# Substitutions in a nanobody directed at a DUF6966 protein

The target is a DUF6966 domain-containing protein from Candidatus Berkiella cookevillensis.

Target sequence: MCKRRKVTQSEEMIKIIKEIMILIEYDYIGKENRYYKYFEIVLERLNKPHDLKKMVKELRGLFGGMGTFNDFLLHKDLVTLLIEENDRLEEQKENLFSLCEEILGSDFK

Starting nanobody, numbered sequentially along the chain: QVQLVESGGGLVQPGGSLRLSCAASGFIFRLRGFNWYRQVPGQGLEWVTSITRSEVIRYADSVKGRFTVSRDNPKSTVSLQMNSLKPEDTGVYYCMAFGFGRGGGLHWGQGTQVTVSS

Computed backbone of the complex, before any changes:
Amino acid sequence: MCKRRKVTQSEEMIKIIKEIMILIEYDYIGKENRYYKYFEIVLERLNKPHDLKKMVKELRGLFGGMGTFNDFLLHKDLVTLLIEENDRLEEQKENLFSLCEEILGSDFK
Amino acid sequence: QVQLVESGGGLVQPGGSLRLSCAASGFIFRLRGFNWYRQVPGQGLEWVTSITRSEVIRYADSVKGRFTVSRDNPKSTVSLQMNSLKPEDTGVYYCMAFGFGRGGGLHWGQGTQVTVSS
Repeated sequence: MCKRRKVTQSEEMIKIIKEIMILIEYDYIGKENRYYKYFEIVLERLNKPHDLKKMVKELRGLFGGMGTFNDFLLHKDLVTLLIEENDRLEEQKENLFSLCEEILGSDFK
Repeated sequence: QVQLVESGGGLVQPGGSLRLSCAASGFIFRLRGFNWYRQVPGQGLEWVTSITRSEVIRYADSVKGRFTVSRDNPKSTVSLQMNSLKPEDTGVYYCMAFGFGRGGGLHWGQGTQVTVSS
């Protein structure tokens, strides 16, 4: 019997977060970046039994205004932006946000 | 400077259809994702659908199979095709985009009223 395995929301989130972490490694601060370290913790929690909706409620703090992950940009050095990598990061920010909304969409805000 | 303007709302009977549009200006349209939200009378703001810059699309369970979101980059518009409308779809529909990068923030339109009633 051949069965096609369906990707869960937690598995999808793990994939997106791993891509985000790979992109953060291009930044000149690299793995010492506070968002890299934050996502390491989130990834570890996602790989153990967890309450996904509760975790997503915490993650929504990433998508505020100034000083949040939402305005974080990748730099090659103190003054030089990484154009292509930032384009990829922005798309993954959108993808993570929309997945978070989908997970919470059955609950009241 | 960022502007989102929704249109296409109106009164429709249950089972009917409407097509909403969101006209965007003040930023590079093709580089942004968009979201539709609705405010249902007596309830809070409800997420309806998202479409990313590369057209990754997600829907709330309550509209899945009935609503279709799309984008037209040359026209700088996002559309929401709403079919098989129900009274519970009644509300004010808002288009939203993130202000990614410097400054950040959420950008909302003024909304368009959708009323589903016999």

Every structure described here, and every gain, loss or tie in binding, is a computed estimate rather than a measurement.

1. In terms of binding the target, G33Y+F98W+G103Y presumably makes the binder far inferior to the parent, here the starting nanobody. In the parent, the backbone of Gly33 in CDR1 hydrogen-bonds to target Glu94, while in CDR3 Phe98 rests against target Phe63 and Phe97, and Gly103 makes no lasting contact. The variant cannot be placed reliably on the target. Three larger side chains may crowd the interface, but their effects cannot be separated. The parent stays.

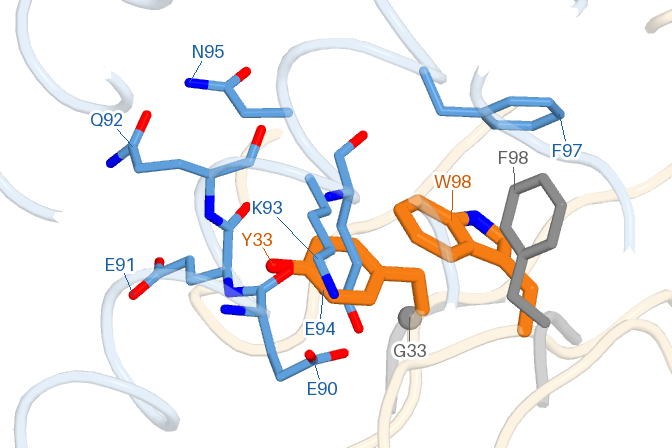
F98W and G33Y, laid onto the parent's pose near target Glu94 and Phe97, with old side chains gray, new ones orange and target residues blue. Here and below, any dashes link polar atoms that lie close in one sampled model; only those that persist from model to model count as bonds in the text.

2. Predicted effect on affinity, S54D+R102L: strongly detrimental. The parent's Ser54 in CDR2 hydrogen-bonds to target Glu91, and its Arg102 in CDR3 only grazes target Leu73. No dependable binding mode emerges for the variant. An aspartate would bring negative charge up to Glu91, which makes repulsion a plausible cause. Neither substitution is kept.

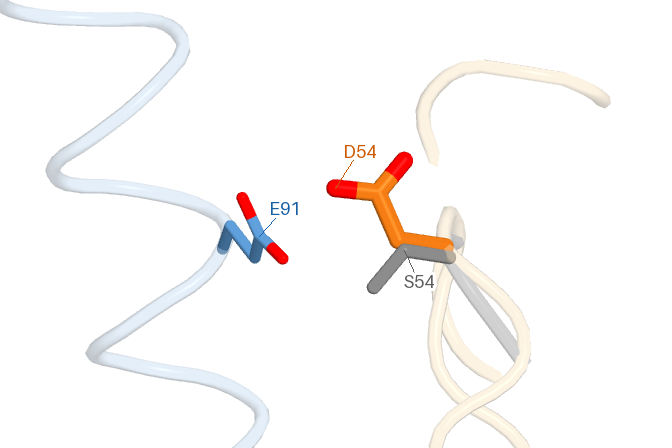
S54D beside target Glu91.

3. Basically, V56I+Y59L is expected to push binding neither up nor down. In CDR2, Val56 brushes target Asn95, and Ile56 brushes Glu91 as well. The binder's residue 59 is only just in reach of target Glu102, whether tyrosine or leucine. Marginal contacts replace marginal contacts, and the parent is retained.

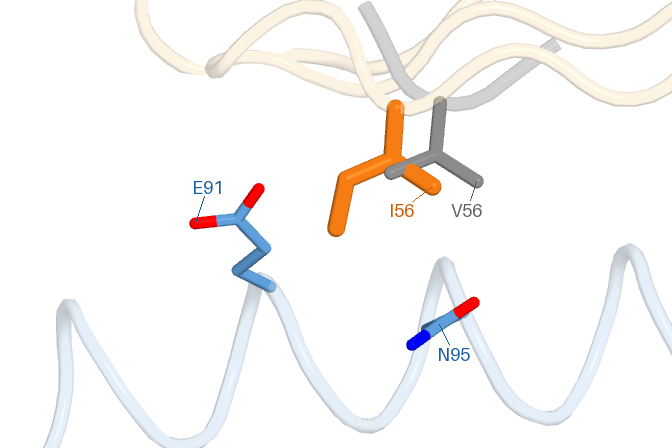
V56I with target Glu91 and Asn95.

4. For the F98Y+G101F variant, the predicted strength of binding shrinks sharply, and no trustworthy complex is found. Tyrosine would add a polar hydroxyl where the parent's Phe98 meets the nonpolar rings of target Phe63 and Phe97. Phenylalanine would put a large ring where Gly101 in CDR3 skims target Asn70, Leu73 and Glu90. Either could disturb the fit, and both are dropped.

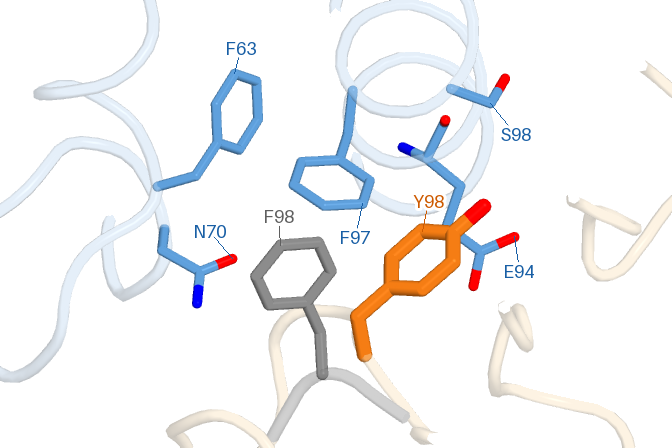
F98Y, laid onto the parent's pose near target Phe63 and Phe97.

5. The R32K+N35F+G101S variant looks, in the model, like a better binder than the parent. The clearest change is in CDR1, where Asn35 hardly reaches target Phe97 but Phe35 lies against both Phe97 and Ser98. The binder's Lys32 touches target Glu94 as lightly as the arginine did, and its Ser101 skims target Asn70, Asp71 and Leu73. Covering an aromatic side chain with another ring is the likeliest benefit, although it is not tested alone. This variant becomes the parent.

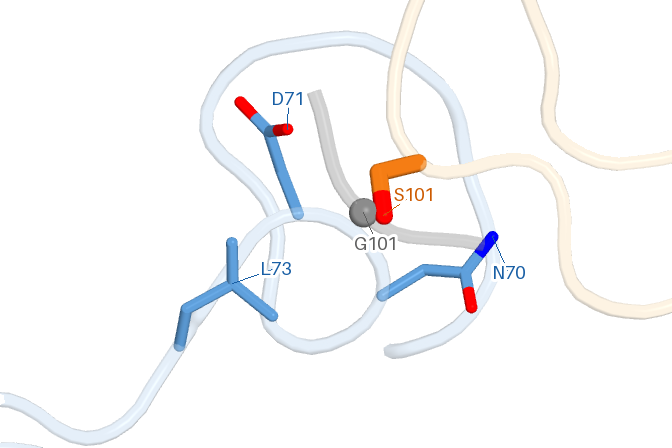
G101S with target Asn70, Asp71 and Leu73.

6. In terms of binding the target, S50T+R58Y presumably makes the binder far inferior to the parent. In CDR2, Arg58 forms salt bridges with target Glu12 and Glu102, hydrogen-bonds to Asn95 and Ser98, and leans on Leu99. Tyr58 reaches only Asn95 and Ser98, and the binder shifts position. Thr50 turns the serine's faint contact with target Ser98 into a hydrogen bond, but this apparently cannot make up for the lost charge pairing. The parent stays.

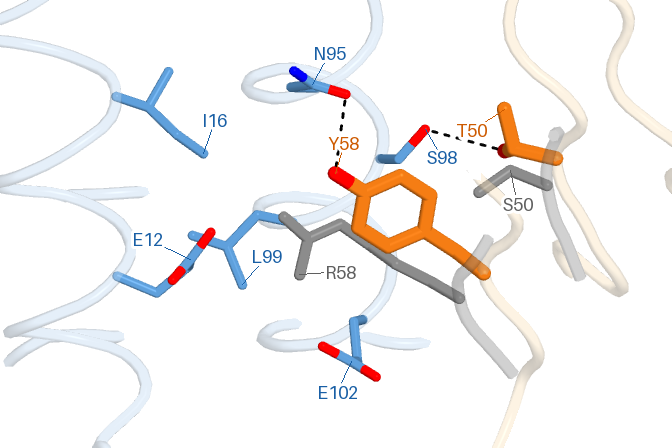
R58Y and S50T among target Glu12, Asn95, Ser98, Leu99 and Glu102.

7. Predicted effect on affinity, V56I+L106M: beneficial. Ile56 now sits against target Asn95, which the valine only brushed. In CDR3, Leu106 has no steady partner, whereas the longer, flexible Met106 reaches target Phe97. Since V56I was part of a neutral pair in variant 3, the added nonpolar contact from methionine is the more likely source of the gain. Both substitutions are carried forward.

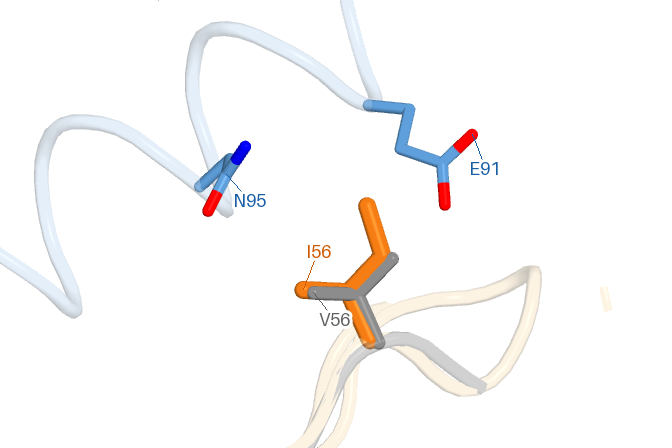
V56I next to target Glu91 and Asn95.

8. Basically, G33V+R53S is expected to push binding downward. The parent's Arg53 in CDR2 forms salt bridges with target Asp87 and Glu94 and lies along Glu90 and Glu91. The short, neutral Ser53 is left with hydrogen bonding to Glu94. The binder's Val33 presses against that same glutamate but lacks the glycine's backbone hydrogen bond, and the pose moves. Either loss could matter on this acidic stretch, and the variant is set aside.

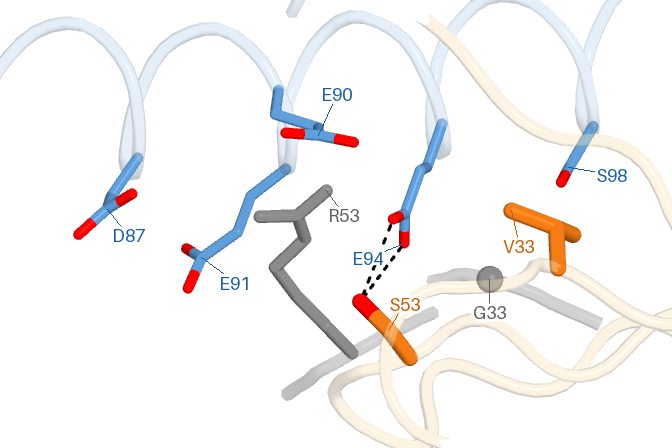
R53S and G33V with target Asp87, Glu90, Glu91 and Glu94.

9. For the F35N+S101G variant, the predicted strength of binding shrinks greatly, and the binder has no reliable placement. This undoes two substitutions from variant 5. The parent's Phe35 covers target Phe97 and Ser98, while its Ser101 merely grazes target Asp71. That contrast points to the ring as the greater loss, though serine might also help shape CDR3. Phe35 and Ser101 remain.

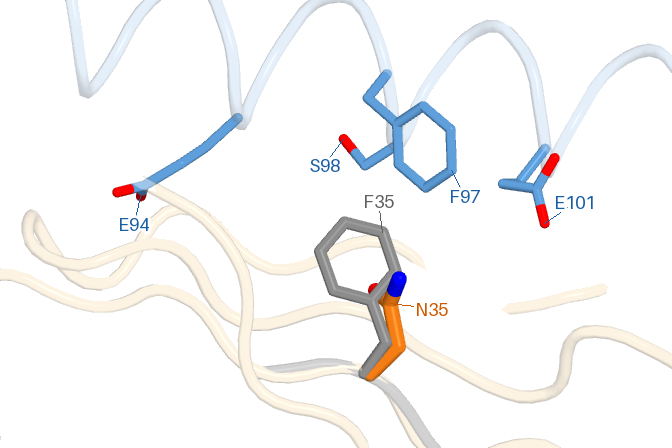
F35N, laid onto the parent's pose near target Phe97 and Ser98.

10. The I56R+R102L variant looks, in the model, like a better binder than the parent. Arg56 preserves the isoleucine's contact with target Asn95 and adds a salt bridge to Glu91, a natural match for this acidic helix. The binder's Leu102 gives up a faint contact with target Met66, while nearby Phe100 gains contacts with target Asp71 and Leu73 and a backbone hydrogen bond to Glu90. The benefit could come from either loop. That R102L is tolerated here also casts suspicion on S54D in variant 2. This variant is the new parent.

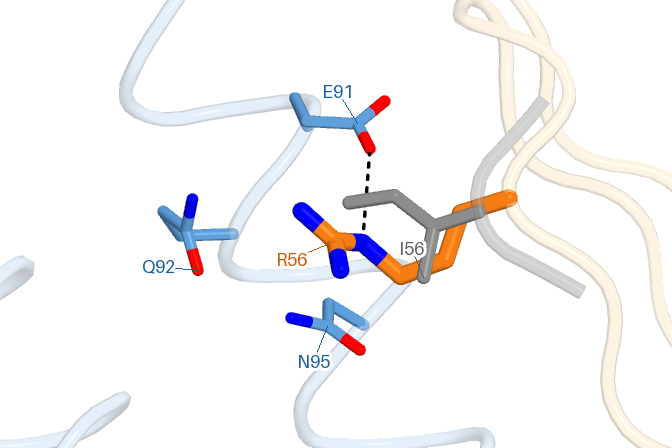
I56R with target Glu91, Gln92 and Asn95.

11. In terms of binding the target, G33S+E55G presumably makes the binder far inferior to the parent. Ser33 touches target Glu94 but loses the backbone hydrogen bond of Gly33, and the binder's Arg53 and Met106 slip from target Glu91 and Phe63, respectively. Position 55 in CDR2 has no steady contact before or after, so the change at 33 is the more obvious suspect. The parent stays.

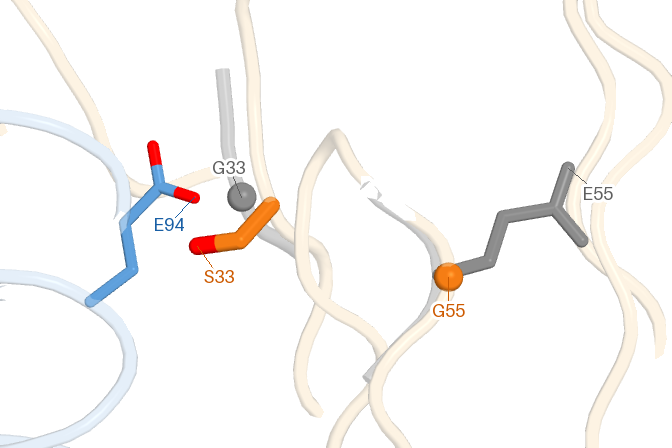
G33S and E55G, with target Glu94.

12. Effect on affinity, T52I+S54V: none expected. In CDR2, Thr52 and Ser54 hydrogen-bond to target Glu91. Ile52 retains only the threonine's contact with Glu94, and Val54 has no steady partner. The binder's Arg53 also loses its bonds to target Glu94, but its Lys32 gains salt bridges with Glu90 and Glu94, which may compensate. The two hydroxyls therefore seem replaceable, though the tie leaves the parent in place.

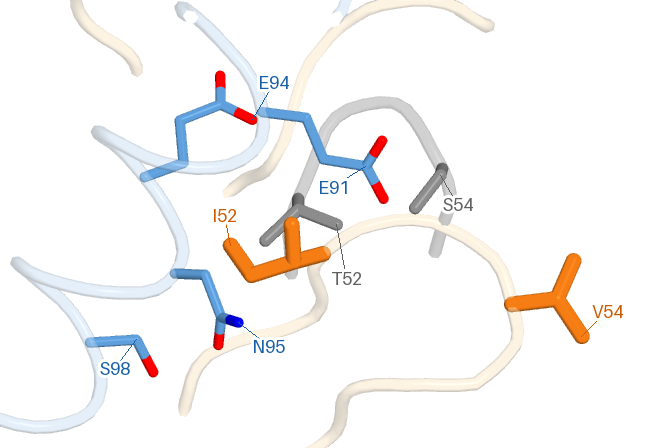
T52I and S54V near target Glu91, Glu94, Asn95 and Ser98.

13. Basically, L31M+G33S+E55G is expected to push binding steeply downward. In CDR1, Met31 skims target Asp87 and Glu94 just as the leucine does, and Gly55 remains out of contact. Ser33 hydrogen-bonds to target Glu94 in place of the glycine backbone, but the binder's Arg53 loses its own backbone bond to Glu94, and Arg56 its salt bridge with Glu91. Even a small side chain at 33 may unsettle CDR2. None of the three is kept.

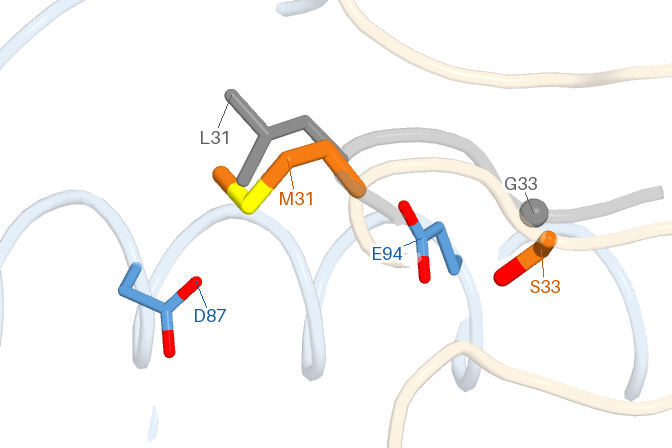
G33S and L31M with target Asp87 and Glu94.

14. For the L31M+G33S variant, the predicted strength of binding shrinks sharply. Met31 again makes only slight contact, and Ser33 again replaces the glycine's backbone bond with its own hydrogen bond to target Glu94. The binder's Thr52, Arg53 and Arg56 each lose contacts with target Glu91. With Glu55 intact, E55G is evidently not needed for the decline. The parent is unchanged.

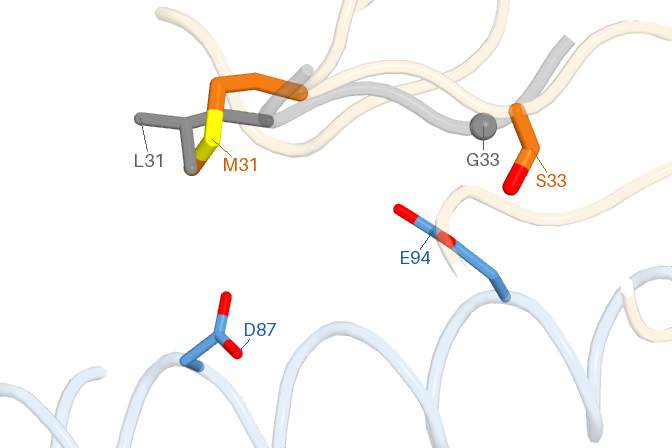
G33S and L31M beside target Asp87 and Glu94.

15. The G33S+S54D variant looks, in the model, like a much worse binder than the parent. Ser33 meets target Glu94 as before. Asp54 exchanges the serine's hydrogen bonds to target Glu91 for a close approach of two negative charges, and the binder's Thr52 loses hold of Glu91 and Glu94. Valine was tolerated at 54 in variant 12, so any harm from aspartate probably reflects its charge, though G33S obscures its share. Both are discarded.

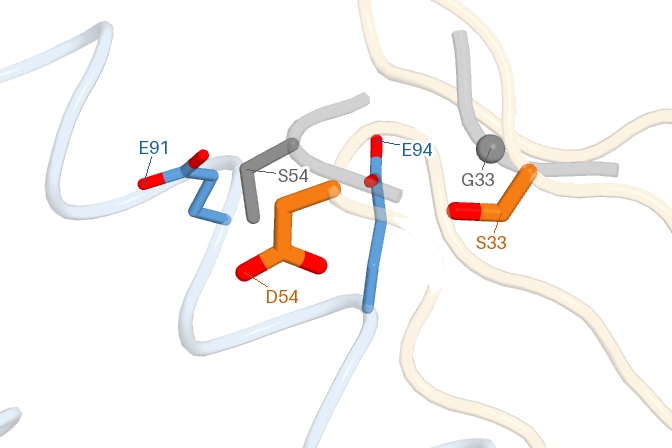
G33S and S54D with target Glu91 and Glu94.

16. In terms of binding the target, G33S+I57A presumably makes the binder far inferior to the parent. Position 57 in CDR2 has no steady contact as isoleucine or alanine. Ser33 bonds to target Glu94, yet the binder's Thr52 and Ser54 lose hydrogen bonding to Glu91, and Arg53 to Glu94. G33S is never tested alone, but it accompanies a large drop whatever its partners, suggesting that this close approach leaves little room for a side chain. The parent stays.

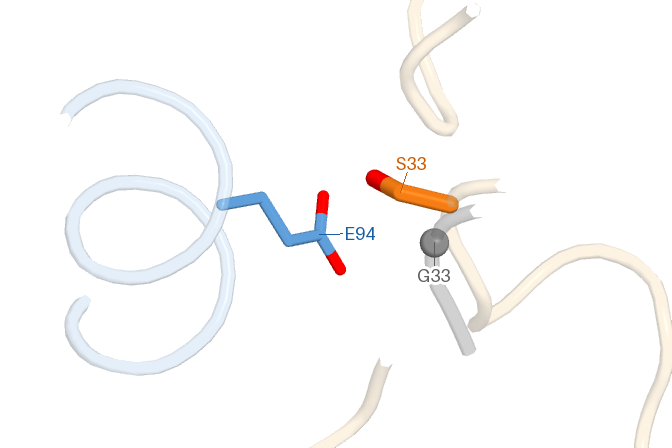
G33S against target Glu94.

17. Predicted effect on affinity, R53K+R58E: strongly detrimental. Lys53 keeps the arginine's salt bridge with target Asp87 but not the one with Glu94. Glu58 forfeits the whole Arg58 network and sets a negative charge near target Glu102. New salt bridges from the binder's Lys32 to target Glu90 and from Arg56 to target Glu12 do not rescue the variant. As in variant 6, losing Arg58 is the probable main cost, and the parent is retained.

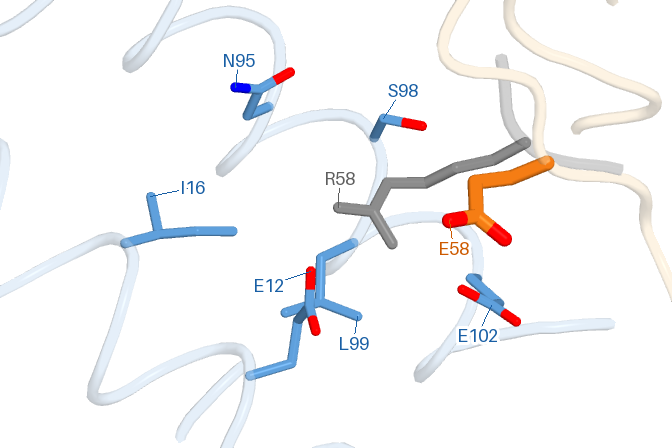
R58E among target Glu12, Asn95, Ser98, Leu99 and Glu102.

The best design overall is variant 10, which differs from the start by R32K+N35F+V56R+G101S+R102L+L106M. It is predicted to bind far better than the starting nanobody, and its interface is modelled with confidence.

Final sequence: QVQLVESGGGLVQPGGSLRLSCAASGFIFRLKGFFWYRQVPGQGLEWVTSITRSERIRYADSVKGRFTVSRDNPKSTVSLQMNSLKPEDTGVYYCMAFGFSLGGGMHWGQGTQVTVSS

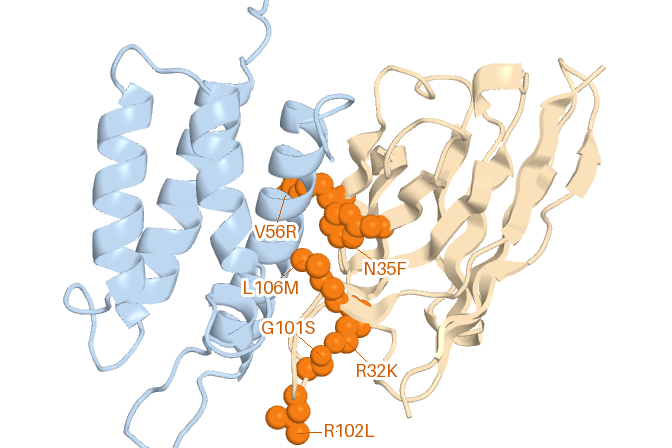
The whole final complex, with the target pale blue, the binder pale orange and the side chains that differ from the start as orange spheres.

The predictions favor a binder that brings positive charge to the target's acidic residues. Arginine suits three CDR2 positions: 53 for target Asp87 and Glu94, 56 for Glu91, and 58 for Glu12 and Glu102. They also favor nonpolar cover around target Phe63 and Phe97, supplied by the binder's Phe35, Phe98 and Met106. The binder's Phe100 adds contact at target Asp71 and Leu73, and its framework residues Tyr37 and Trp47 meet target Glu101, although these three are never varied. Glycine is preferred at binder position 33, where the backbone bonds to target Glu94, while 52 and 54 accept either small hydroxyl side chains or branched nonpolar ones.

Bearing in mind that every variant combines substitutions, the predictions argue against adding a side chain at 33, placing an acid at 54 or 58, enlarging Phe98, or giving up Phe35, Arg53 or Arg58.